Designing a minibinder against a Chromobacterium sphagni alpha/beta hydrolase

The starting design is a 63-residue minibinder that sits against an alpha/beta hydrolase from Chromobacterium sphagni. Its last strand pairs with a target strand, its helix lies along a target helix, and its loops reach a neighboring patch. Every structure and outcome here is computed, and none is measured.

Target sequence: MAQWLEALDLRGFELFAHSMGGSVAIELATLLSDRIRHLVLAEPNLDNGGGTYSRALAAWSEADYIARGHRETIQAFGVDSPNWAGSMAVASPLAVHRAAKGLIQGSSISWREQLLALTMPRCIIFGENSLPDPDTEWLPRHGIATRIVANAGHSLLWDNPAGLAAAIAGALA

Starting binder: LGSEHEVVIRPSRPYGYIMTLDGKVLGRFKRETNKPSDVAEKILKLLEENRDKIPDDSTIIIL

In silico complex, binder last:
């Protein structure tokens, strides 16, 4: 049975990413194009200029971020986003700050534009608590499926892992 | 068909890592810049270098 599936040429990478990883995944999918079977992104960064988190991080100089900013940012966002704060607490301050600056700089062709230009099946997953988001209507109008994970904010992996797994499975079907 | 190979990319260190779900490190890359295009190219290179360990139908997870 498995050899018959290989004869049908069903092979290819499945690519999943979350948040800042979403822009990396879009770039990787552009490079691997015909070798990606599905691209599934949970709350990705699509537009240049960054989002709330990346702008807050990048507002610090690199030196100040390492010395103080990492701790202060975790404290400031940790009240409403404790799972995100936990992830940040184990991350390198240098790596976090440079990632935020990269998202703000963006790409000459935006990740939104790159996402539209891809040809494989694509699905963007939102946490319910991140809504409303205009992209829940805009993306399907442009041929890109969307799904919502109940009882979850931006930190979907932590907030509702079973719901996220179901959304990914649905996107891969 | 079998079980899918799942590969996780963790960019949170001075080095980014590519690893199996059970924690076996398959490779790493130095994060001198965090431009997503540069990171994607380094990931592609690691995937190519590790083709024997990362089949073409693997699930790639970027966190």
């Amino acid at each position: 049975m498995a050899q018959w599936l290989e004869a049908l040429d069903l092979r290819g990478f499945e690519l999943f990413a979350h948040s800042m990883g979403g822009s990396v995944a879009i770039e990787l999918a552009t490079l691997l194009s015909d070798r990606i079977r599905h691209l599934v992104l949970a709350e990705p960064n699509l537009d240049n200029g960054g989002g709330t988190y990346s702008r807050a991080l990048a507002a610090w100089s690199e030196a100040d971020y390492i010395a103080r900013g990492h701790r202060e940012t975790i404290q400031a966002f940790g009240v409403d986003s404790p799972n995100w704060a936990g992830s940040m607490a184990v991350a390198s301050p240098l790596a976090v700050h440079r990632a935020a600056k990269g998202l703000i700089q963006g790409s000459s062709i935006s990740w939104r534009e790159q996402l539209l230009a891809l040809t494989m099946p694509r699905c963007i997953i939102f946490g319910e608590n991140s809504l409303p988001d205009p992209d829940t209507e805009w993306l399907p109008r442009h041929g890109i499926a969307t799904r919502i994970v109940a009882n979850a904010g931006h930190s979907l992996l932590w907030d509702n892992p079973a719901g996220l797994a179901a959304a990914i499975a649905g996107a891969l079907a | 068909l079998g079980s899918e190979h799942e590969v996780v990319i963790r960019p949170s260190r001075p080095y980014g890592y590519i690893m199996t779900l059970d924690g076996k490190v398959l490779g790493r890359f130095k994060r001198e810049t965090n431009k997503p295009s540069d990171v994607a190219e380094k990931i592609l290179k690691l995937l190519e270098e590790n083709r024997d360990k990362i089949p073409d139908d693997s699930t790639i997870i970027i966190l």

Binder residues S58, I60 and I62 form backbone hydrogen bonds with the target strand from E14 to H18, while the binder helix covers the target's V24, E27, L28 and L31. Each candidate makes one swap in the template, meaning the best design so far.

1. Binder loop residue S12 rests on the target's A91 and shares a backbone hydrogen bond with its S92. What does S12I do? Result: The candidate scores far below the template. No reliable pose emerges, so there are no new contacts to read, but a bulky, branched side chain may not fit this loop.

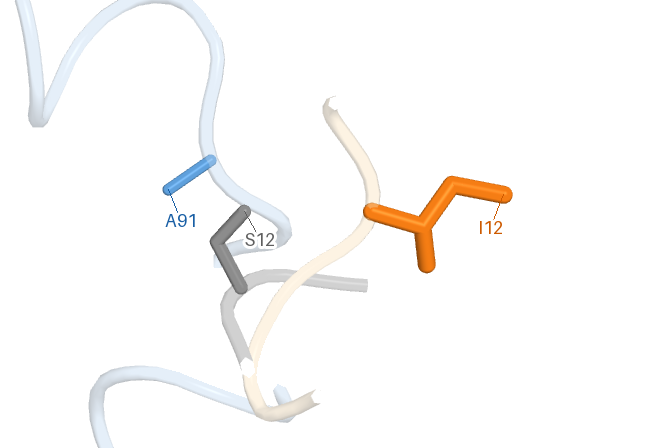
S12I, overlaid on the earlier pose beside target A91, with the old side chain gray, the new one orange and the target blue. The close-ups each come from a single predicted structure, whose polar contacts are dashed; the description keeps to bonds found in a majority of the models.

2. K35, just before the binder helix, only grazes the target's Q105. How does K35Y fare? Result: The calculation disfavors it. The tyrosine lies against target G102, and binder E48 gains a salt bridge to target R35. However, backbone hydrogen bonds to target S92 and H18 disappear, which may outweigh those gains.

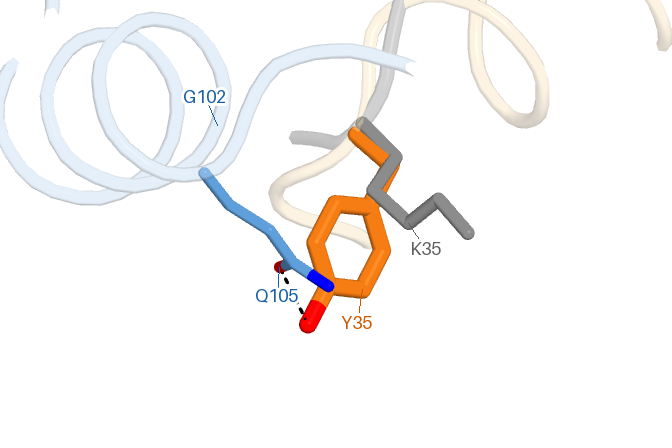
K35Y with target G102 and Q105.

3. In the binder helix, A40 sits against the target's E27 and L28. What happens with A40V? Result: The modelled interaction gets much weaker, and the binder cannot be placed with confidence. Valine's two extra methyl groups probably crowd the junction between the helices, and valine is also less suited to a helix than alanine.

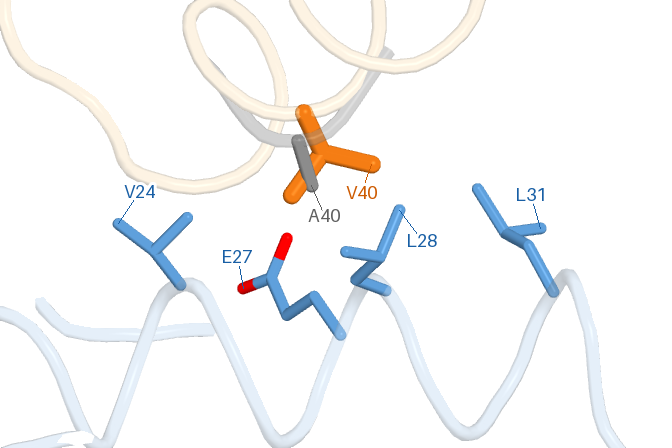
A40V with target V24, E27, L28 and L31.

4. Binder strand residue I60 contacts the target's F13 and L15 and forms backbone hydrogen bonds with its E14 and F16. What follows from I60N? Result: It scores below the template. The pose shifts, and asparagine rests on target E14 without those hydrogen bonds. Isoleucine's hydrophobic packing likely helps hold the paired strands in place.

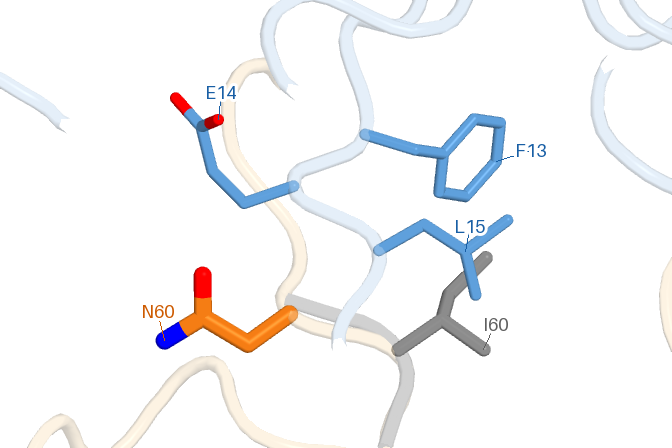
I60N with target F13, E14 and L15.

5. V39 in the binder helix meets the target's V24. How does the longer side chain of V39L compare? Result: The modelled interaction gets weaker. Leucine still meets V24, and binder D57 gains a salt bridge to target R37, but backbone bonds to target S92 and F13 are lost. The extra bulk may nudge the binder out of position.

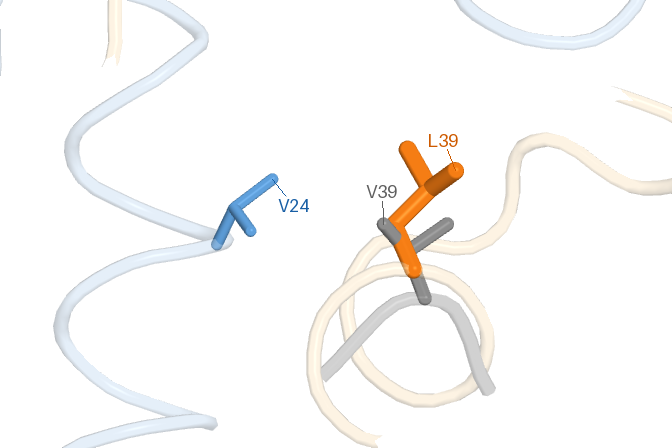
V39L with target V24.

6. The binder's first residue, L1, has no steady contact with the target. Does L1S matter? Result: The candidate scores about level with the template, which is kept. Serine finds no steady partner either, probably explaining the indifference.

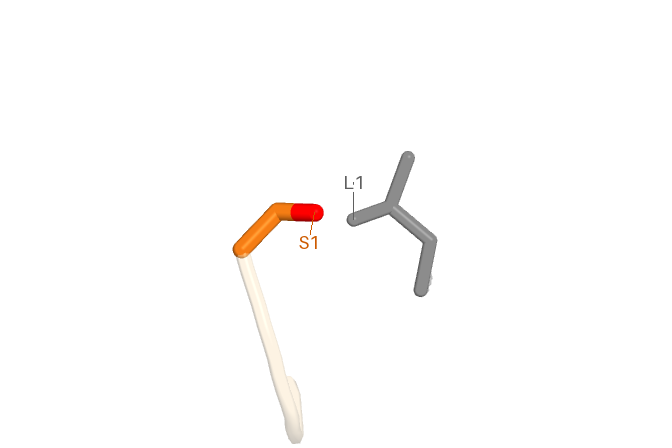
L1S, with the old binder overlaid on the new pose and no target residue close enough to draw.

7. What if that same unengaged leucine takes on a positive charge, through L1R? Result: The calculation strongly disfavors this swap. Arginine only brushes the target's A165, and the contacts do not explain so large a drop.

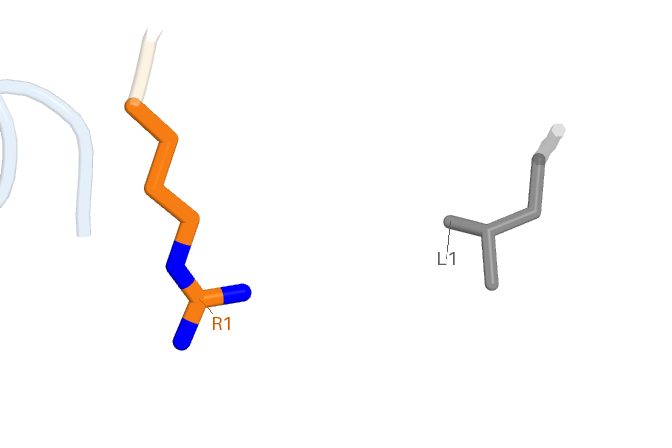
L1R, with the old binder overlaid on the new pose and no target residue within drawing range.

8. Binder loop residue R13 lightly touches the target's S92 and A95. What does reversing its charge with R13E do? Result: The modelled interaction is essentially unchanged, and arginine stays. Glutamate makes the same faint contacts, suggesting that charge matters little here in this pose.

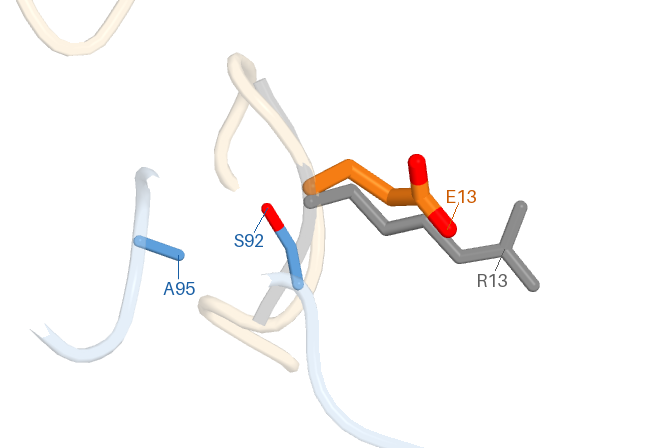
R13E with target S92 and A95.

9. P36, at the start of the binder helix, lies against the target's S23, V24, G102 and W111. What comes of P36L? Result: It scores far above the template and replaces it. Leucine contacts target V24, L103 and W111, and probably fills this hydrophobic site more fully than proline. Elsewhere, binder L1 reaches target F16, binder P11 meets target A91, and binder R13 hydrogen-bonds to the backbone of target A89. The gain comes despite lost backbone bonds to target S92 and F13.

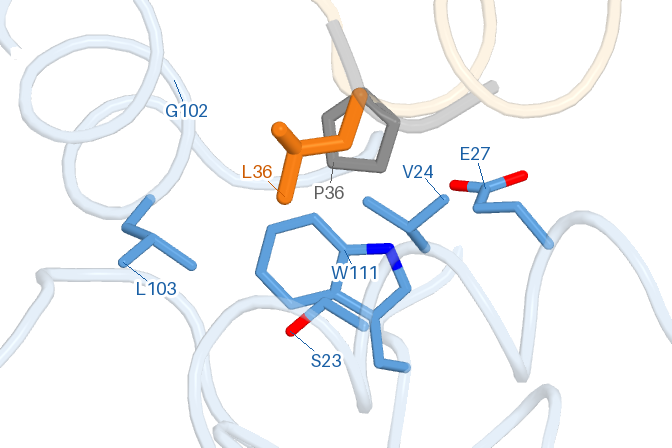
P36L with target S23, V24, E27, G102, L103 and W111.

10. In the template now carrying L36, binder S58 rests on target F13 and shares a backbone hydrogen bond with target E14. How does S58V fare? Result: The calculation has no clear preference, so serine remains. Valine keeps both interactions, as might be expected where the hydrogen bond needs no side chain.

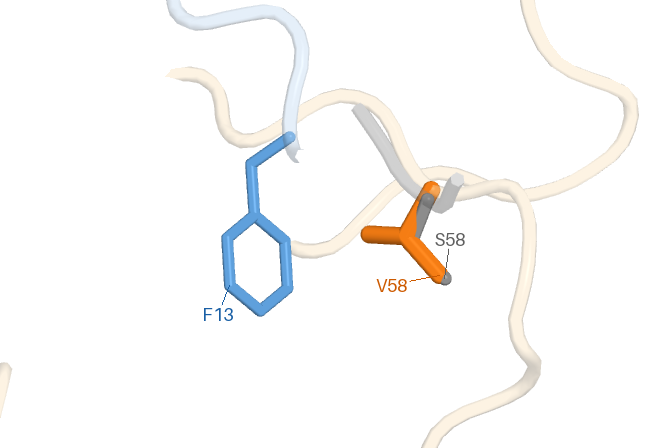
S58V with target F13.

11. Binder strand residue I61 now only skims the target's F16. What is the effect of I61N? Result: The candidate scores about the same and is not adopted. Asparagine also skims F16, though a neighboring backbone bond to target H18 is lost. This side chain seems to contribute little packing.

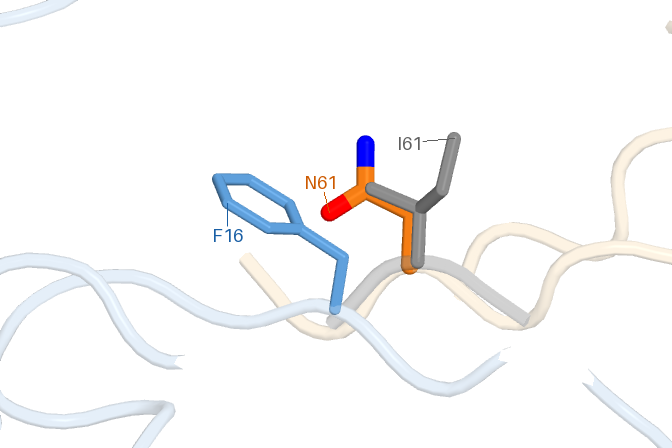
I61N with target F16.

12. Binder loop residue R31 contacts the target's A95, R98 and A99, and its backbone hydrogen-bonds to that R98. What does R31A bring? Result: It is favored by the calculation and becomes the template. Alanine keeps the A95 contact and the hydrogen bond, while binder P11, Y17 and L36 gain contacts with target V96, A95 and A99, respectively. Removing a long, positive side chain beside the target's arginine may let the surfaces settle closer.

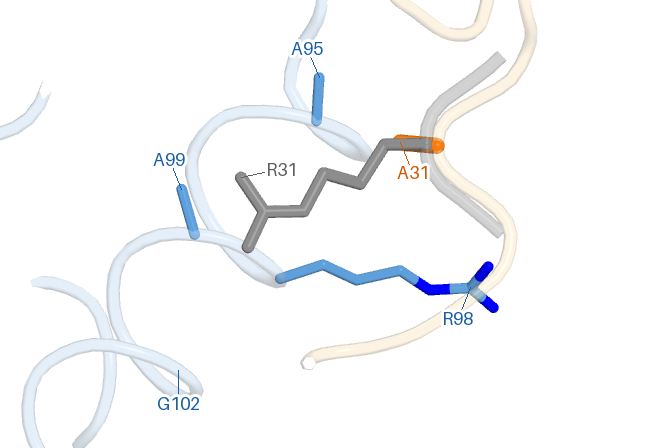
R31A with target A95, R98, A99 and G102.

13. With L36 and A31 in place, binder loop residue I54 leans on the target's F13. Does I54F make a difference? Result: The modelled interaction holds steady, and the template stands. Phenylalanine leans on the same residue, so either hydrophobic shape appears adequate.

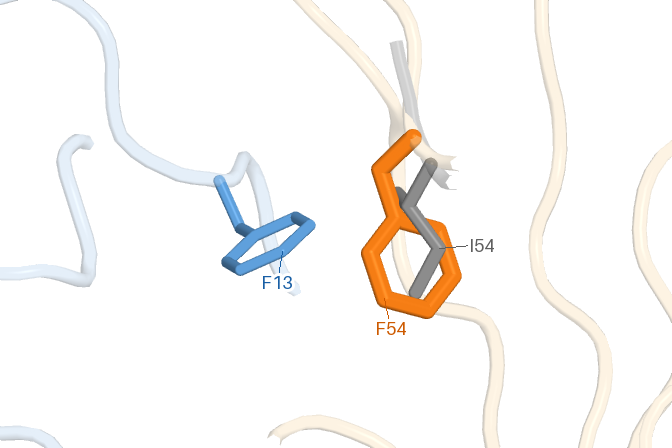
I54F with target F13.

14. Binder R13 now contacts the target's V90 and P93 and hydrogen-bonds to the backbones of its A89 and V90. What happens with R13Q? Result: It roughly ties with the template and is set aside. Glutamine keeps the V90 interactions and bonds to the backbone of target A91 instead of A89, plausibly an even trade.

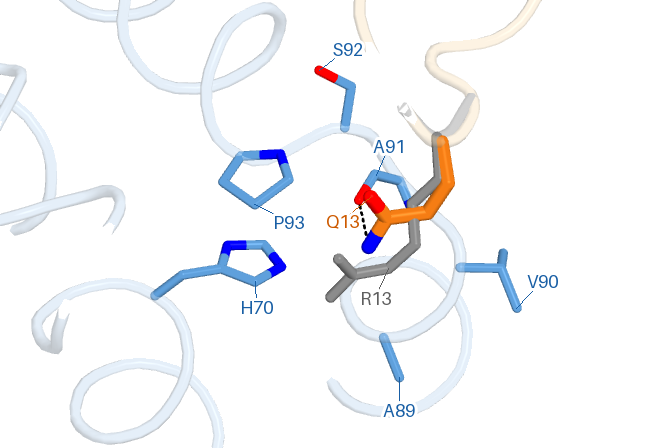
R13Q with target H70, A89, V90, A91, S92 and P93.

15. R10, in the binder's first strand, makes glancing contact with target V90. How does R10Y compare? Result: Neither is clearly favored, so arginine stays. Tyrosine has no steady target contact, and binder R13 loses its backbone bond to V90. Position 10 appears peripheral.

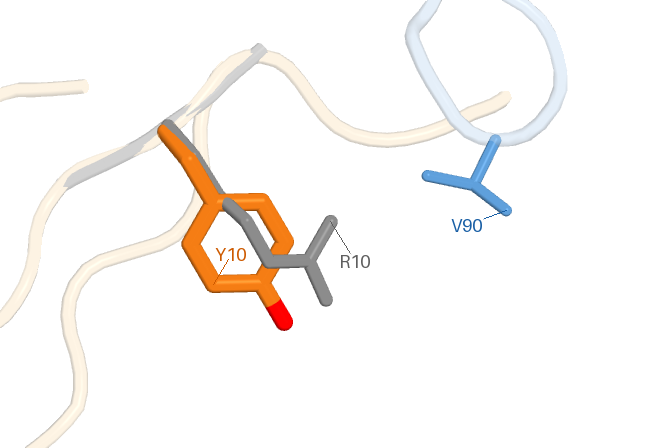
R10Y with target V90.

16. Binder loop residue E32 hydrogen-bonds through its backbone to the target's R98. What does E32A do? Result: The calculation registers little change, and the template is retained. Alanine preserves the bond, suggesting that the acidic side chain adds little.

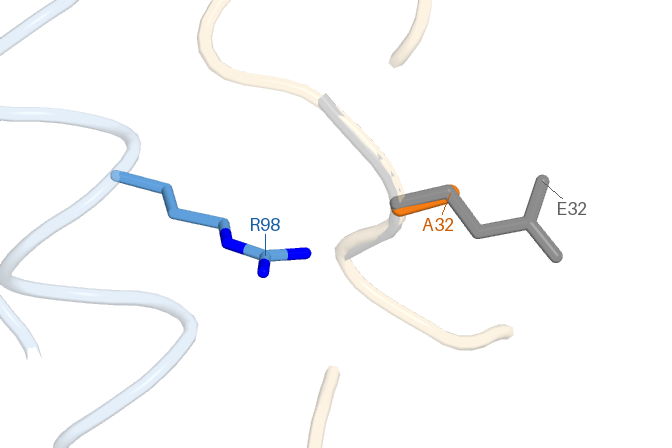
E32A with target R98.

17. Binder loop residue Y15 brushes the target's S92 and L94. What follows from Y15H? Result: It scores on a par with the template and is not carried forward. Histidine brushes the same pair, so neither ring seems to bear much of the interface.

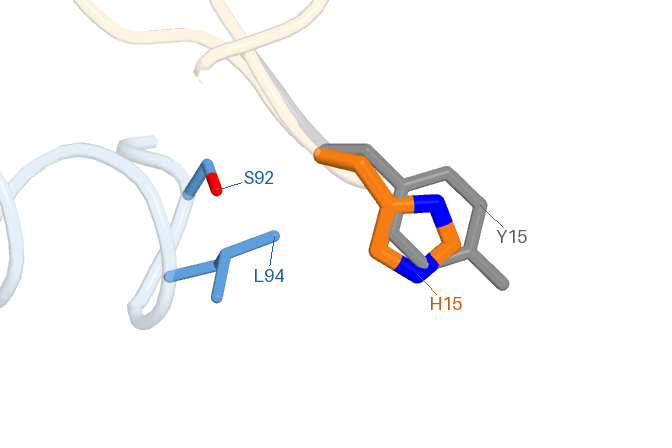
Y15H with target S92 and L94.

The best design overall carries P36L and R31A. It scores far above the starting design, and its interface is predicted with confidence.

Final binder: LGSEHEVVIRPSRPYGYIMTLDGKVLGRFKAETNKLSDVAEKILKLLEENRDKIPDDSTIIIL

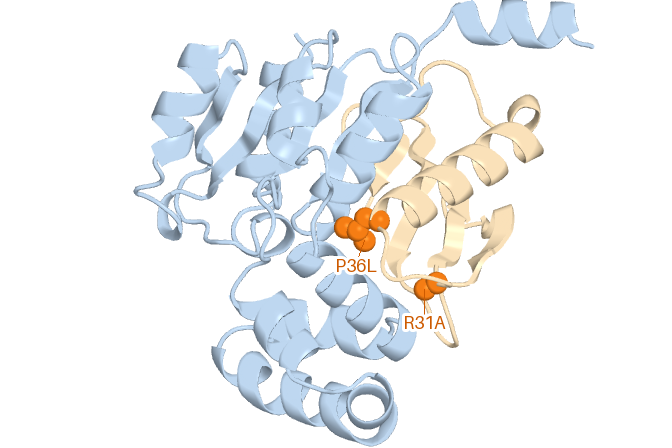
The final complex, with the target pale blue, the binder pale orange and the side chains changed by P36L and R31A as orange spheres.

Against this target, the predictions favor a hydrophobic helix face beside a paired strand. On the binder helix, they favor leucine at 36, reaching target V24, L103 and W111, with a compact valine at 39 and a small alanine at 40. Binder I43 and L44 extend that face, though neither is varied. Along the strand, binder positions 58, 60 and 62 supply backbone hydrogen bonds, and 60 does better with isoleucine than with polar asparagine against target F13 and L15. Near target R98, alanine is preferred to arginine at binder position 31, where the backbone makes the hydrogen bond.

The predictions argue against added bulk at binder positions 12, 39 and 40, tyrosine at 35 and arginine at 1, although each warning rests on a single swap. The swaps tried at 10, 13, 15, 32, 54, 58 and 61 leave predicted binding about the same.